The starting design is a 66-residue minibinder set against the bacterial tRNA threonylcarbamoyladenosine biosynthesis protein TsaE.

Target sequence: MVETTGERLLTGEDDTRALGAELAGLARPGLVVLLVGDLGAGKTTFSQGFCAALGVEDAVTSPTWALCNVYRWHSGELHHYDLYRLEHARELDAIGLEESVSSGALTLIEWPELALDQLLEPALEVHLEHAGEQRRVQWRMVSPRARRDQTDPPN

Starting binder: HKEEVERLQREIREDPDYPGKIEVEALPGGGVSIYIRDLDELTPEELLENLRFFRKVKKRVVERMR

Predicted starting complex, target first:
Amino acid sequence: MVETTGERLLTGEDDTRALGAELAGLARPGLVVLLVGDLGAGKTTFSQGFCAALGVEDAVTSPTWALCNVYRWHSGELHHYDLYRLEHARELDAIGLEESVSSGALTLIEWPELALDQLLEPALEVHLEHAGEQRRVQWRMVSPRARRDQTDPPN
Amino acid sequence: HKEEVERLQREIREDPDYPGKIEVEALPGGGVSIYIRDLDELTPEELLENLRFFRKVKKRVVERMR
Repeated sequence: MVETTGERLLTGEDDTRALGAELAGLARPGLVVLLVGDLGAGKTTFSQGFCAALGVEDAVTSPTWALCNVYRWHSGELHHYDLYRLEHARELDAIGLEESVSSGALTLIEWPELALDQLLEPALEVHLEHAGEQRRVQWRMVSPRARRDQTDPPN
Repeated sequence: HKEEVERLQREIREDPDYPGKIEVEALPGGGVSIYIRDLDELTPEELLENLRFFRKVKKRVVERMR
């Protein structure tokens, strides 16, 4: 059974890829996977492991100019976005990100910060950060209402 | 699969709304990459135009992969 909440310290890309493969056990149509972390924190490596475990072995790193790669997995479509180059919410509206989710695609999003208020449900949030020579990864399954309550500013 | 992606690319370029920067590329193993060429060089208005067309292309890719 794959835990829906957890934390690990990882050493090297192989460990990061292996965790991605493990968490692929949570995959289902309509799941959104949010990959939060600084440059070099392992988001793309995690995505490679996650996708490979689902039979999508050619899930390559997001190049700076690619916005979306579309793949098939055994339960439908997998849409892999990299939003690094986008700066404004109107740009998210323009690309139709919510259509991927509402169509039932398994949707992976690197650099999801612009989308956090717009994404509906449910989401696996994966936070990757540097910890010296290692990476700290924290993950949890979240809902928009719980996330919205946590992020609302105090009045 | 590669041949279908190349045909889609031709159809995109022939679309009267084509903004000139959208490319589709077959990936090994059957995936499709959709990208905007020279994205860093676009004005905000040009970027939005390309993103709207990108959305249209994504729908066509999804339909072809079913």

The binder's second strand pairs with a target strand, its Val32 and Ile34 making backbone hydrogen bonds to Val70, Leu67 and Cys68. Alongside, the binder's Leu27 rests on Asn69 and Tyr71, and its Asp40 forms a salt bridge with Arg85. Its second helix lays Leu48, Leu51 and Phe54 over a patch that includes the target's Leu67, Leu86, Glu91 and Ile95. Further along that helix, Arg55 and Lys59 pair with the target's Glu99, and Lys58 hydrogen bonds to Tyr81, Ser100 and nearby backbone.

All structures here, and all calls on whether binding rises, falls or holds, are computed rather than measured. Each round makes one or more swaps in the current lead and is compared with it.

In this binder, G31R is predicted to reduce binding. Gly31, on the second strand, only grazes the target's Val70 and Tyr71. Arginine reaches Asn69 and Tyr71 and hydrogen bonds to the backbone of Val60, but the binder's Leu27 loses its hold on Asn69 and Tyr71, and its Phe54 comes off Ile95. The long side chain may be competing for a surface that Leu27 already covers.

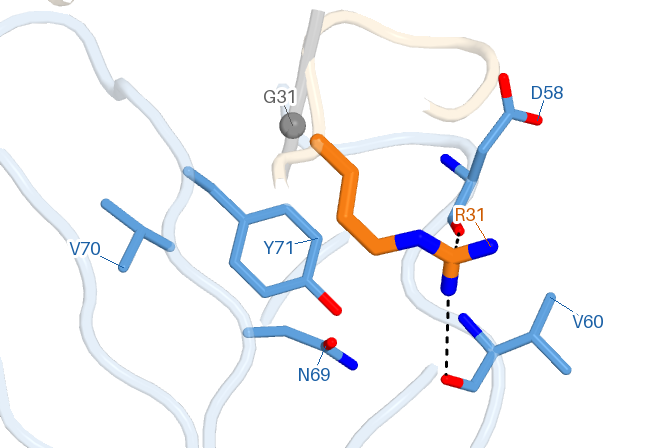
G31R near the target's Val60, Asn69 and Tyr71, with the old side chain gray, the new one orange and target residues blue. In every panel, a dashed line is a polar contact in that particular model; only those that persist from model to model count as bonds in the text.

Quick pass on Y35F/L39M: the pair seems to help predicted binding. Without its hydroxyl, the ring at strand position 35 keeps the target's Ala66 and adds Trp65. In the following loop, methionine stays against Arg85 but gives up leucine's contact with Leu67, which the binder's Ile36 also leaves. A less polar ring may suit this surface, though neither swap can be credited alone. Both carry forward into the current lead.

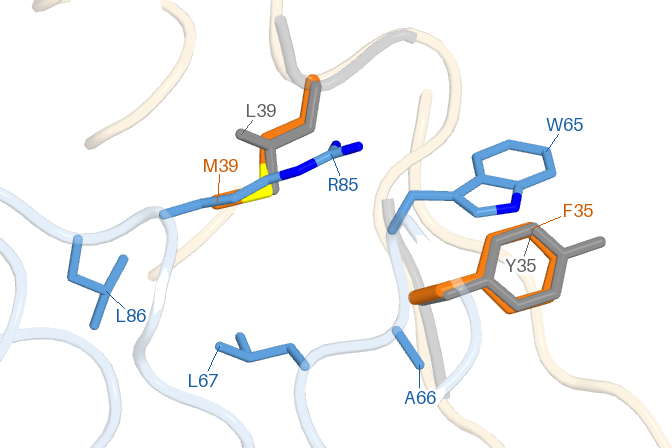
Y35F/L39M beside the target's Trp65, Ala66, Leu67 and Arg85.

Variant F35R is annotated as affinity-preserving in the prediction. Arginine still lies against the target's Ala66, presumably through the nonpolar part of its side chain, but misses Trp65. The newly acquired tryptophan contact therefore looks dispensable. The current lead keeps Phe35.

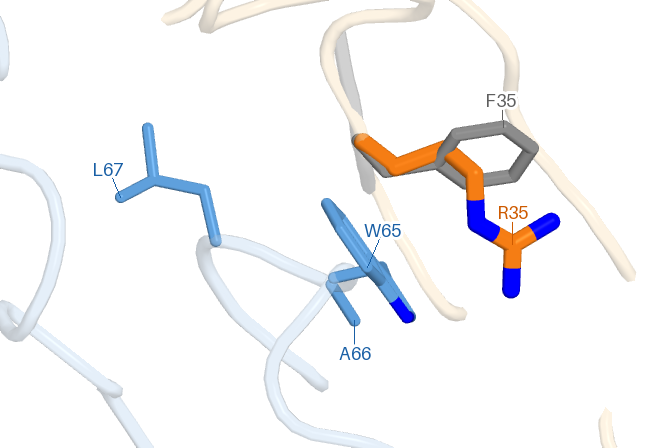
F35R with the target's Trp65, Ala66 and Leu67.

In this binder, F54K sharply reduces predicted binding. Phe54 projects from the second helix onto the target's Leu67, Cys68, Tyr81 and Ile95, and lysine retains only Leu67. The binder's Met39 picks up Leu67, but Ile34 loses its backbone bond to that residue, Leu51 leaves Leu86, and Lys58 lets go of the Ile95 backbone. A flexible, charged side chain is probably a poor filler for this largely hydrophobic site.

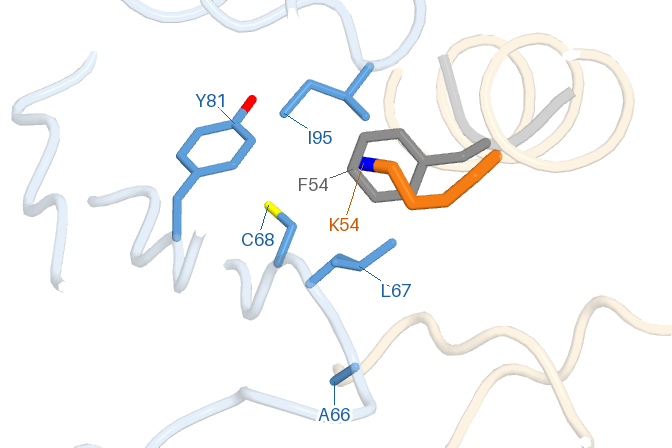
F54K among the target's Leu67, Cys68, Tyr81 and Ile95.

Quick pass on P44W: it seems to hurt computed binding. Pro44, at the start of the second helix, has no lasting contact with the target, whereas tryptophan lies against His88, Arg90 and Glu91. The added contacts do not explain the decline. Proline often suits the first turn of a helix, so the cost may lie within the binder.

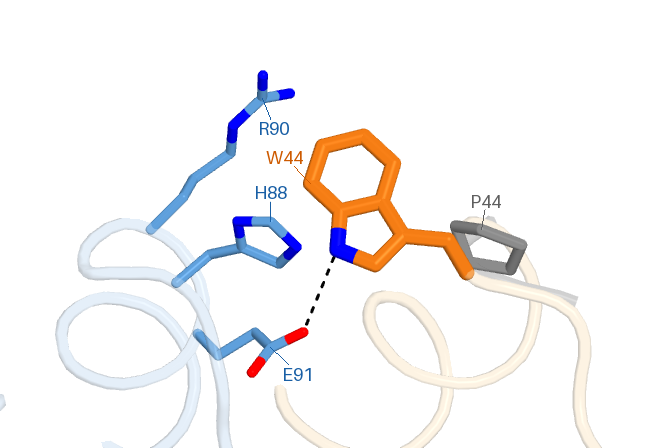
P44W next to the target's His88, Arg90 and Glu91.

Variant G31L/R66K is annotated as lowering predicted affinity. Leucine at 31 settles on the target's Asn69 and Tyr71, while the binder's last residue only brushes Arg72 as either arginine or lysine. Leu27 again loses the target's Tyr71, and Lys58 drops its bond to Ser100. The echo of G31R suggests crowding around Leu27, although this round cannot separate the two swaps.

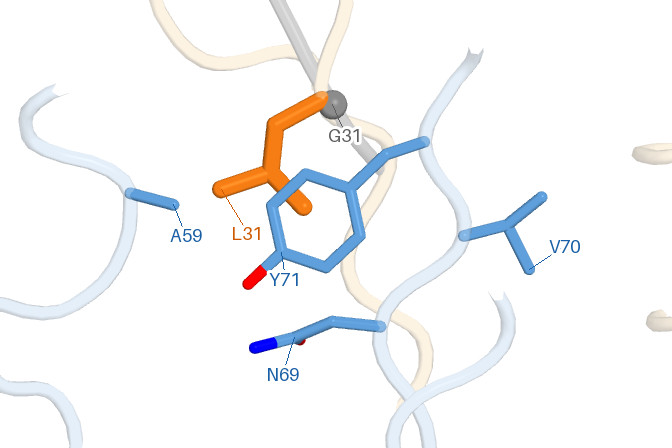
G31L beside the target's Asn69, Val70 and Tyr71.

In this binder, D38E is not expected to alter binding. Neither acid at this loop position makes a persistent target contact. Elsewhere, the binder's Arg55 gains a salt bridge to Glu98 with no evident benefit, and the swap is not kept.

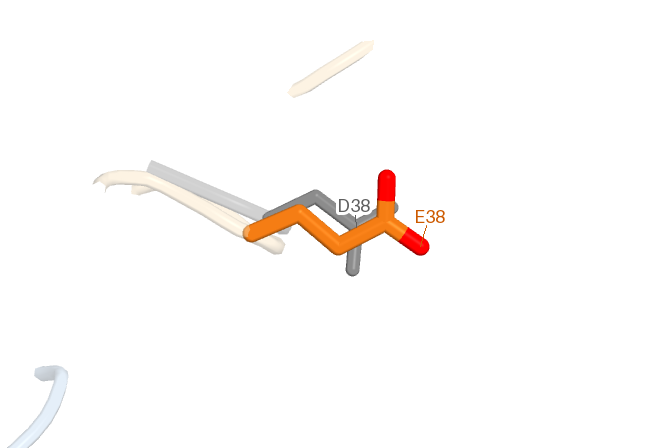
D38E, with no target residue near enough to be drawn.

Quick pass on F54Y: it seems to hurt modelled binding. Tyrosine keeps the target's Leu67, Cys68 and Ile95 and hydrogen bonds to the Cys68 backbone, but loses Tyr81. The binder's Leu51 slips off Leu86, while Met39 gains Leu67 and Arg55 gains Ala94. Fitting in a hydroxyl probably shifts the ring, at a cost the new bond does not repay.

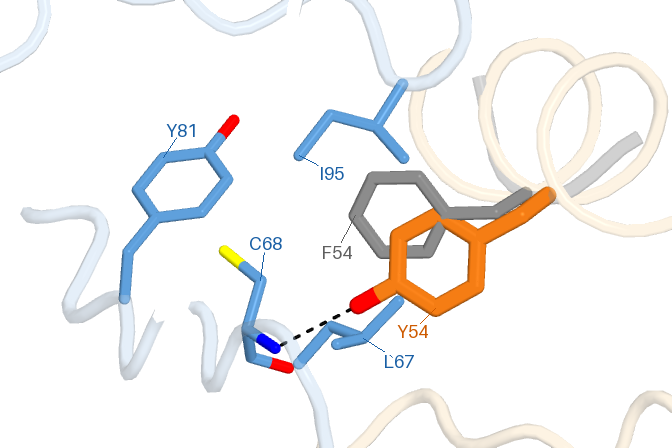
F54Y among the target's Leu67, Cys68, Tyr81 and Ile95.

Variant L27S/R55K is annotated as affinity-lowering by the calculation. On the first strand, serine touches and hydrogen bonds to the target's Tyr71, but cannot match leucine's reach to Asn69. On the helix, lysine preserves the Glu99 salt bridge and the packing on Ile95 and Gly96, trading packing on Glu99 for Ala94. Reduced nonpolar cover at 27 is a plausible cause, but either swap could be responsible.

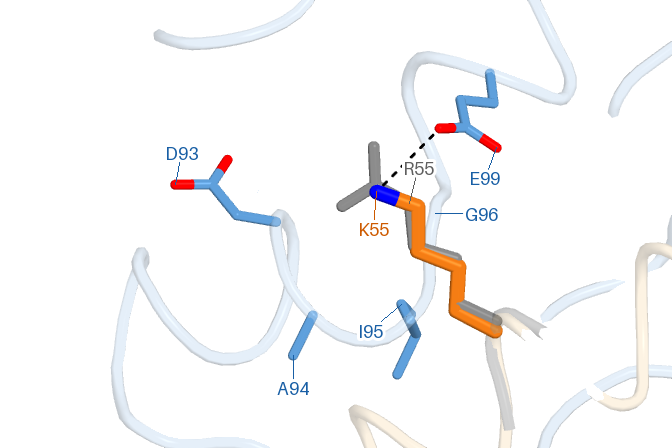
R55K with the target's Ala94, Ile95, Gly96 and Glu99.

In this binder, D38Q/L48D leaves predicted binding about the same. Position 38 still stays clear of the target. Leu48 rests on the target's Arg90 and Glu91, and aspartate gives up that packing while placing a negative charge close to Glu91. That looks unfavorable, but the binder's Ile36 and Met39 both regain Leu67, which may compensate. Neither swap is kept.

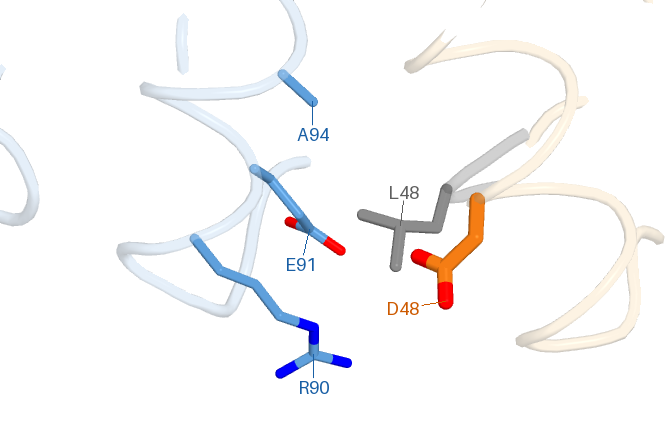
L48D facing the target's Arg90, Glu91 and Ala94.

Quick pass on I36V/K58T: the pair seems binding-neutral in the model. Ile36 only skims the target's Trp65, and valine has no stable contact. Threonine loses all of Lys58's hydrogen bonds, to Tyr81, Ser100 and the backbone of Ile95 and Gly96. The binder's Leu51 also leaves Leu86, while its Arg66 finds a salt bridge with Glu77. The lysine's network appears less essential than it looks, perhaps because burying a charge offsets much of its value. The current lead is unchanged.

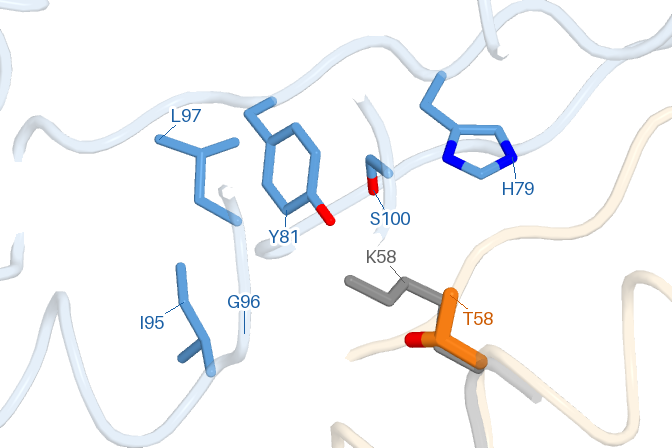
K58T near the target's Tyr81, Ile95, Gly96 and Ser100.

Variant L48M is annotated as preserving computed affinity. Methionine covers the target's Arg90 and Glu91 as leucine does, and extends to Ala94. The extra reach brings no clear gain, as might be expected at a polar edge of the interface, so Leu48 stays.

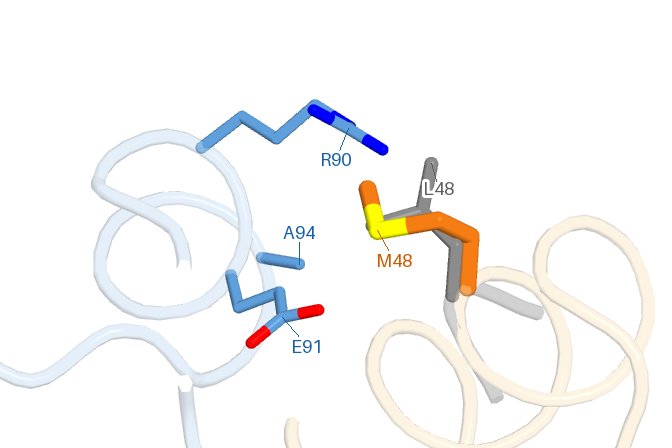
L48M against the target's Arg90, Glu91 and Ala94.

In this binder, F35I/M65L has no clear effect on predicted binding. Isoleucine holds the target's Ala66 and loses Trp65, just as arginine did. Near the end of the helix, leucine keeps methionine's packing on Val70, Tyr71 and Arg72, though a backbone hydrogen bond to Arg72 disappears. Both sites seem to accept another hydrophobic shape, and neither swap carries forward.

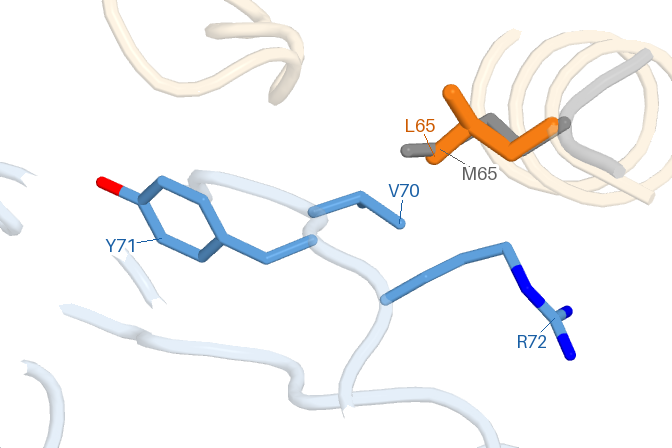
M65L alongside the target's Val70, Tyr71 and Arg72.

Quick pass on G31N: it seems neutral for predicted binding. Where glycine makes only glancing contact, asparagine rests on the target's Tyr71 and hydrogen bonds to the Arg72 backbone. Unlike arginine and leucine, it stays off Asn69 and leaves the binder's Leu27 contacts intact. This supports the idea that position 31 tolerates a side chain so long as Leu27 is undisturbed. Gly31 remains.

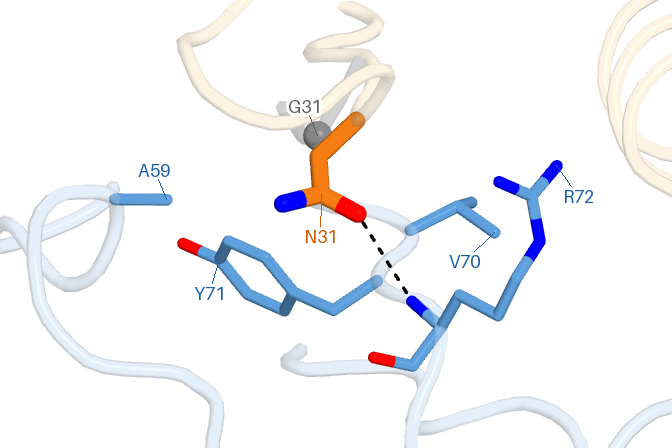
G31N beside the target's Val70, Tyr71 and Arg72.

Variant M39E/K58G is annotated as affinity-lowering in the model. Glutamate at 39 touches the target's Trp65 and Arg85 and forms a salt bridge with the latter. Glycine removes Lys58's hydrogen bonds, and the binder's Arg55 stops packing on Glu99. Since the threonine variant lost the same bonds without a net penalty, they are unlikely to be the whole explanation. Glycine may loosen the helix, or a charge may suit position 39 poorly; the pair leaves this unresolved.

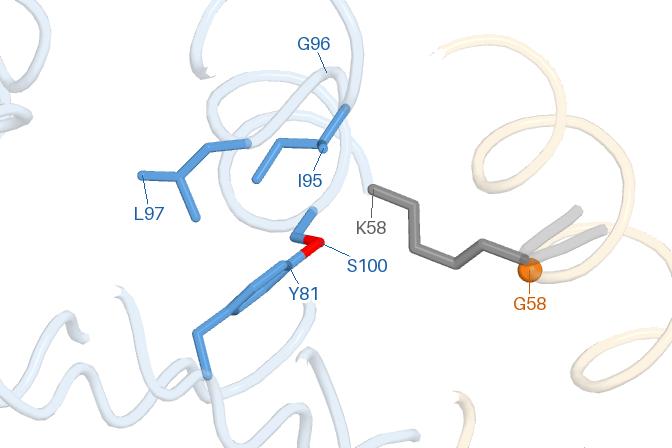
K58G near the target's Tyr81, Ile95, Gly96 and Ser100.

In this binder, I22V is predicted to boost binding. Position 22 lies on the first strand and has no sustained target contact with either side chain. The only interface change is that the binder's Lys58 loses its bond to Ser100, so the contacts do not account for the gain. The smaller valine may let the binder's own fold settle differently. It joins Phe35 and Met39 in the current lead.

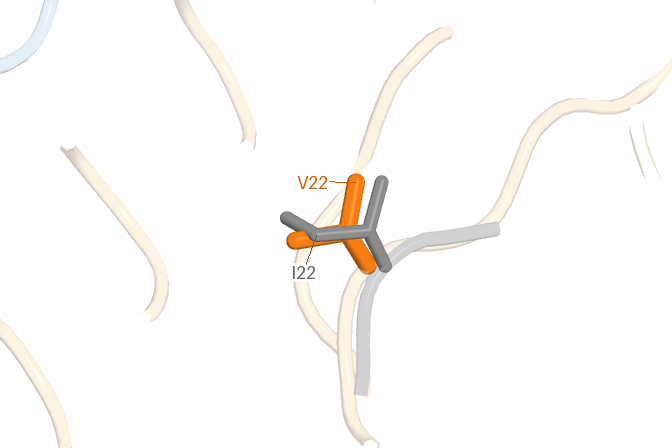
I22V, with no target residue close enough to appear.

Quick pass on F54Y, now with Val22 present: it seems to hurt predicted binding severely. Tyrosine again bonds to the target's Cys68 backbone and keeps Leu67 and Ile95, but this time loses packing on Cys68 as well as Tyr81. The binder's Leu51 again leaves Leu86. New contacts from Ile36 and Met39 to Leu67, and from Arg55 to the Asp93 backbone, do not rescue it. The repeat strengthens the inference that this site prefers a wholly nonpolar ring.

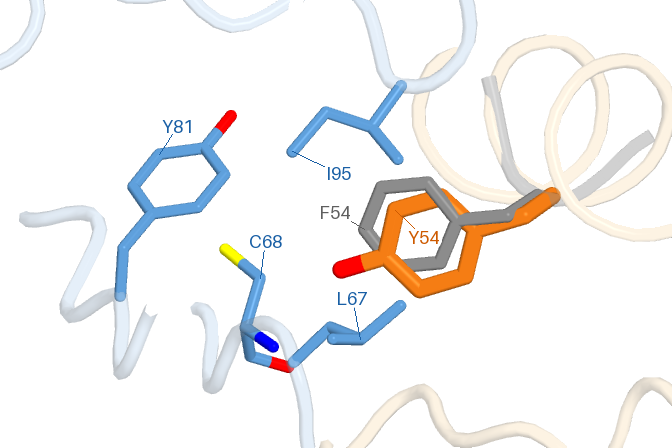
F54Y in the Val22 background, with the target's Leu67, Cys68, Tyr81 and Ile95.

Variant E14K/L48M is annotated as preserving predicted affinity. The charge reversal sits on the first helix, out of steady contact with the target, and methionine covers Arg90 and Glu91 just as leucine does. The binder's Arg55 adds Ala94 and a bond to the Asp93 backbone, and Lys58 recovers Ser100. These additions make no clear difference, and the current lead stands.

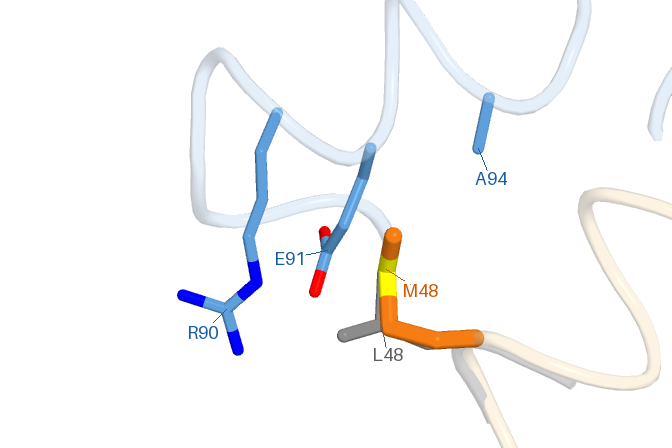
L48M, from the E14K/L48M pair, with the target's Arg90, Glu91 and Ala94.

In this binder, R7E/L48M does not appreciably alter computed binding. This opposite charge reversal on the first helix also makes no lasting target contact. Met48 once more rests on the target's Arg90 and Glu91, and the binder's Arg55 picks up Ala94. With the swapped positions meeting the target much as before, a level result is unsurprising, and neither swap is kept.

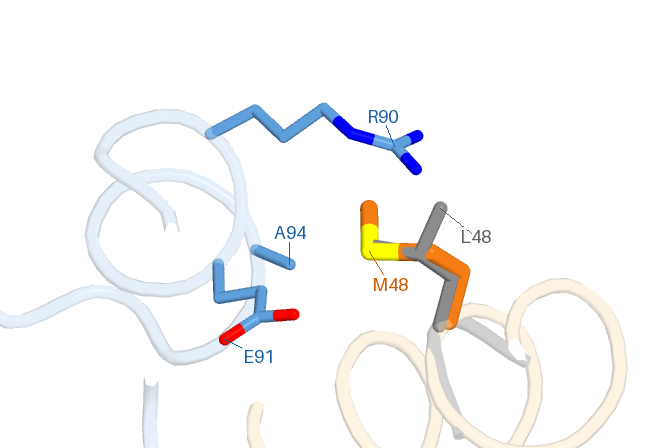
L48M, from the R7E/L48M pair, with the target's Arg90, Glu91 and Ala94.

The best design overall is I22V/Y35F/L39M, which is predicted to bind better than the start and has a confidently modelled interface.

Final binder: HKEEVERLQREIREDPDYPGKVEVEALPGGGVSIFIRDMDELTPEELLENLRFFRKVKKRVVERMR

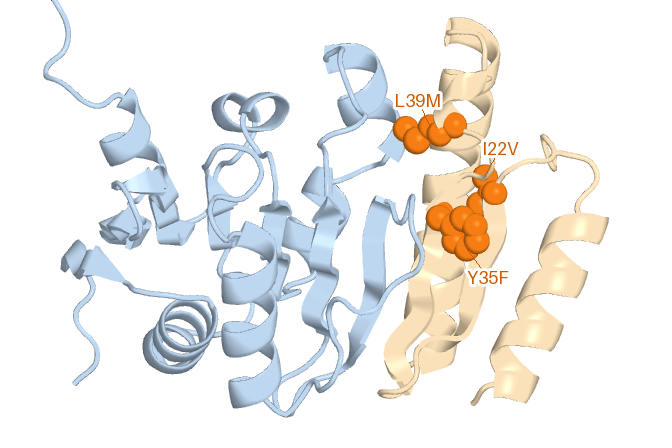
The whole final complex, with the target pale blue, the binder pale orange and the side chains that differ from the start as orange spheres.

The predictions favor a binder that pairs its strand with the target's Leu67, Cys68 and Val70 through Val32 and Ile34, then covers the adjoining hydrophobic patch with a helix. The clearest side-chain requirement is phenylalanine at binder position 54, against the target's Leu67, Cys68, Tyr81 and Ile95, with Leu51 beside it on Leu86 and Ile95. Lysine and tyrosine at 54 are both disfavored, even though tyrosine offers a hydrogen bond.

Around that core, the favored design keeps Leu27 on the target's Asn69 and Tyr71, with glycine or asparagine at binder position 31, and avoids side chains there that displace the leucine. It retains Asp40 opposite the target's Arg85 and positive residues at 55 and 59 opposite Glu99, although no round tests those charges directly. Phe35 and Met39 are favored as a pair, and Val22 helps without steady target contact.

Binder positions 35, 38, 48 and 65 show some latitude. Lys58 can give way to threonine alongside I36V, but the pairing of Gly58 with Glu39 is best avoided, as is tryptophan in place of Pro44. Extra contacts at the rim do little for predicted binding here, and the models favor preserving the fit of the nonpolar core over adding more.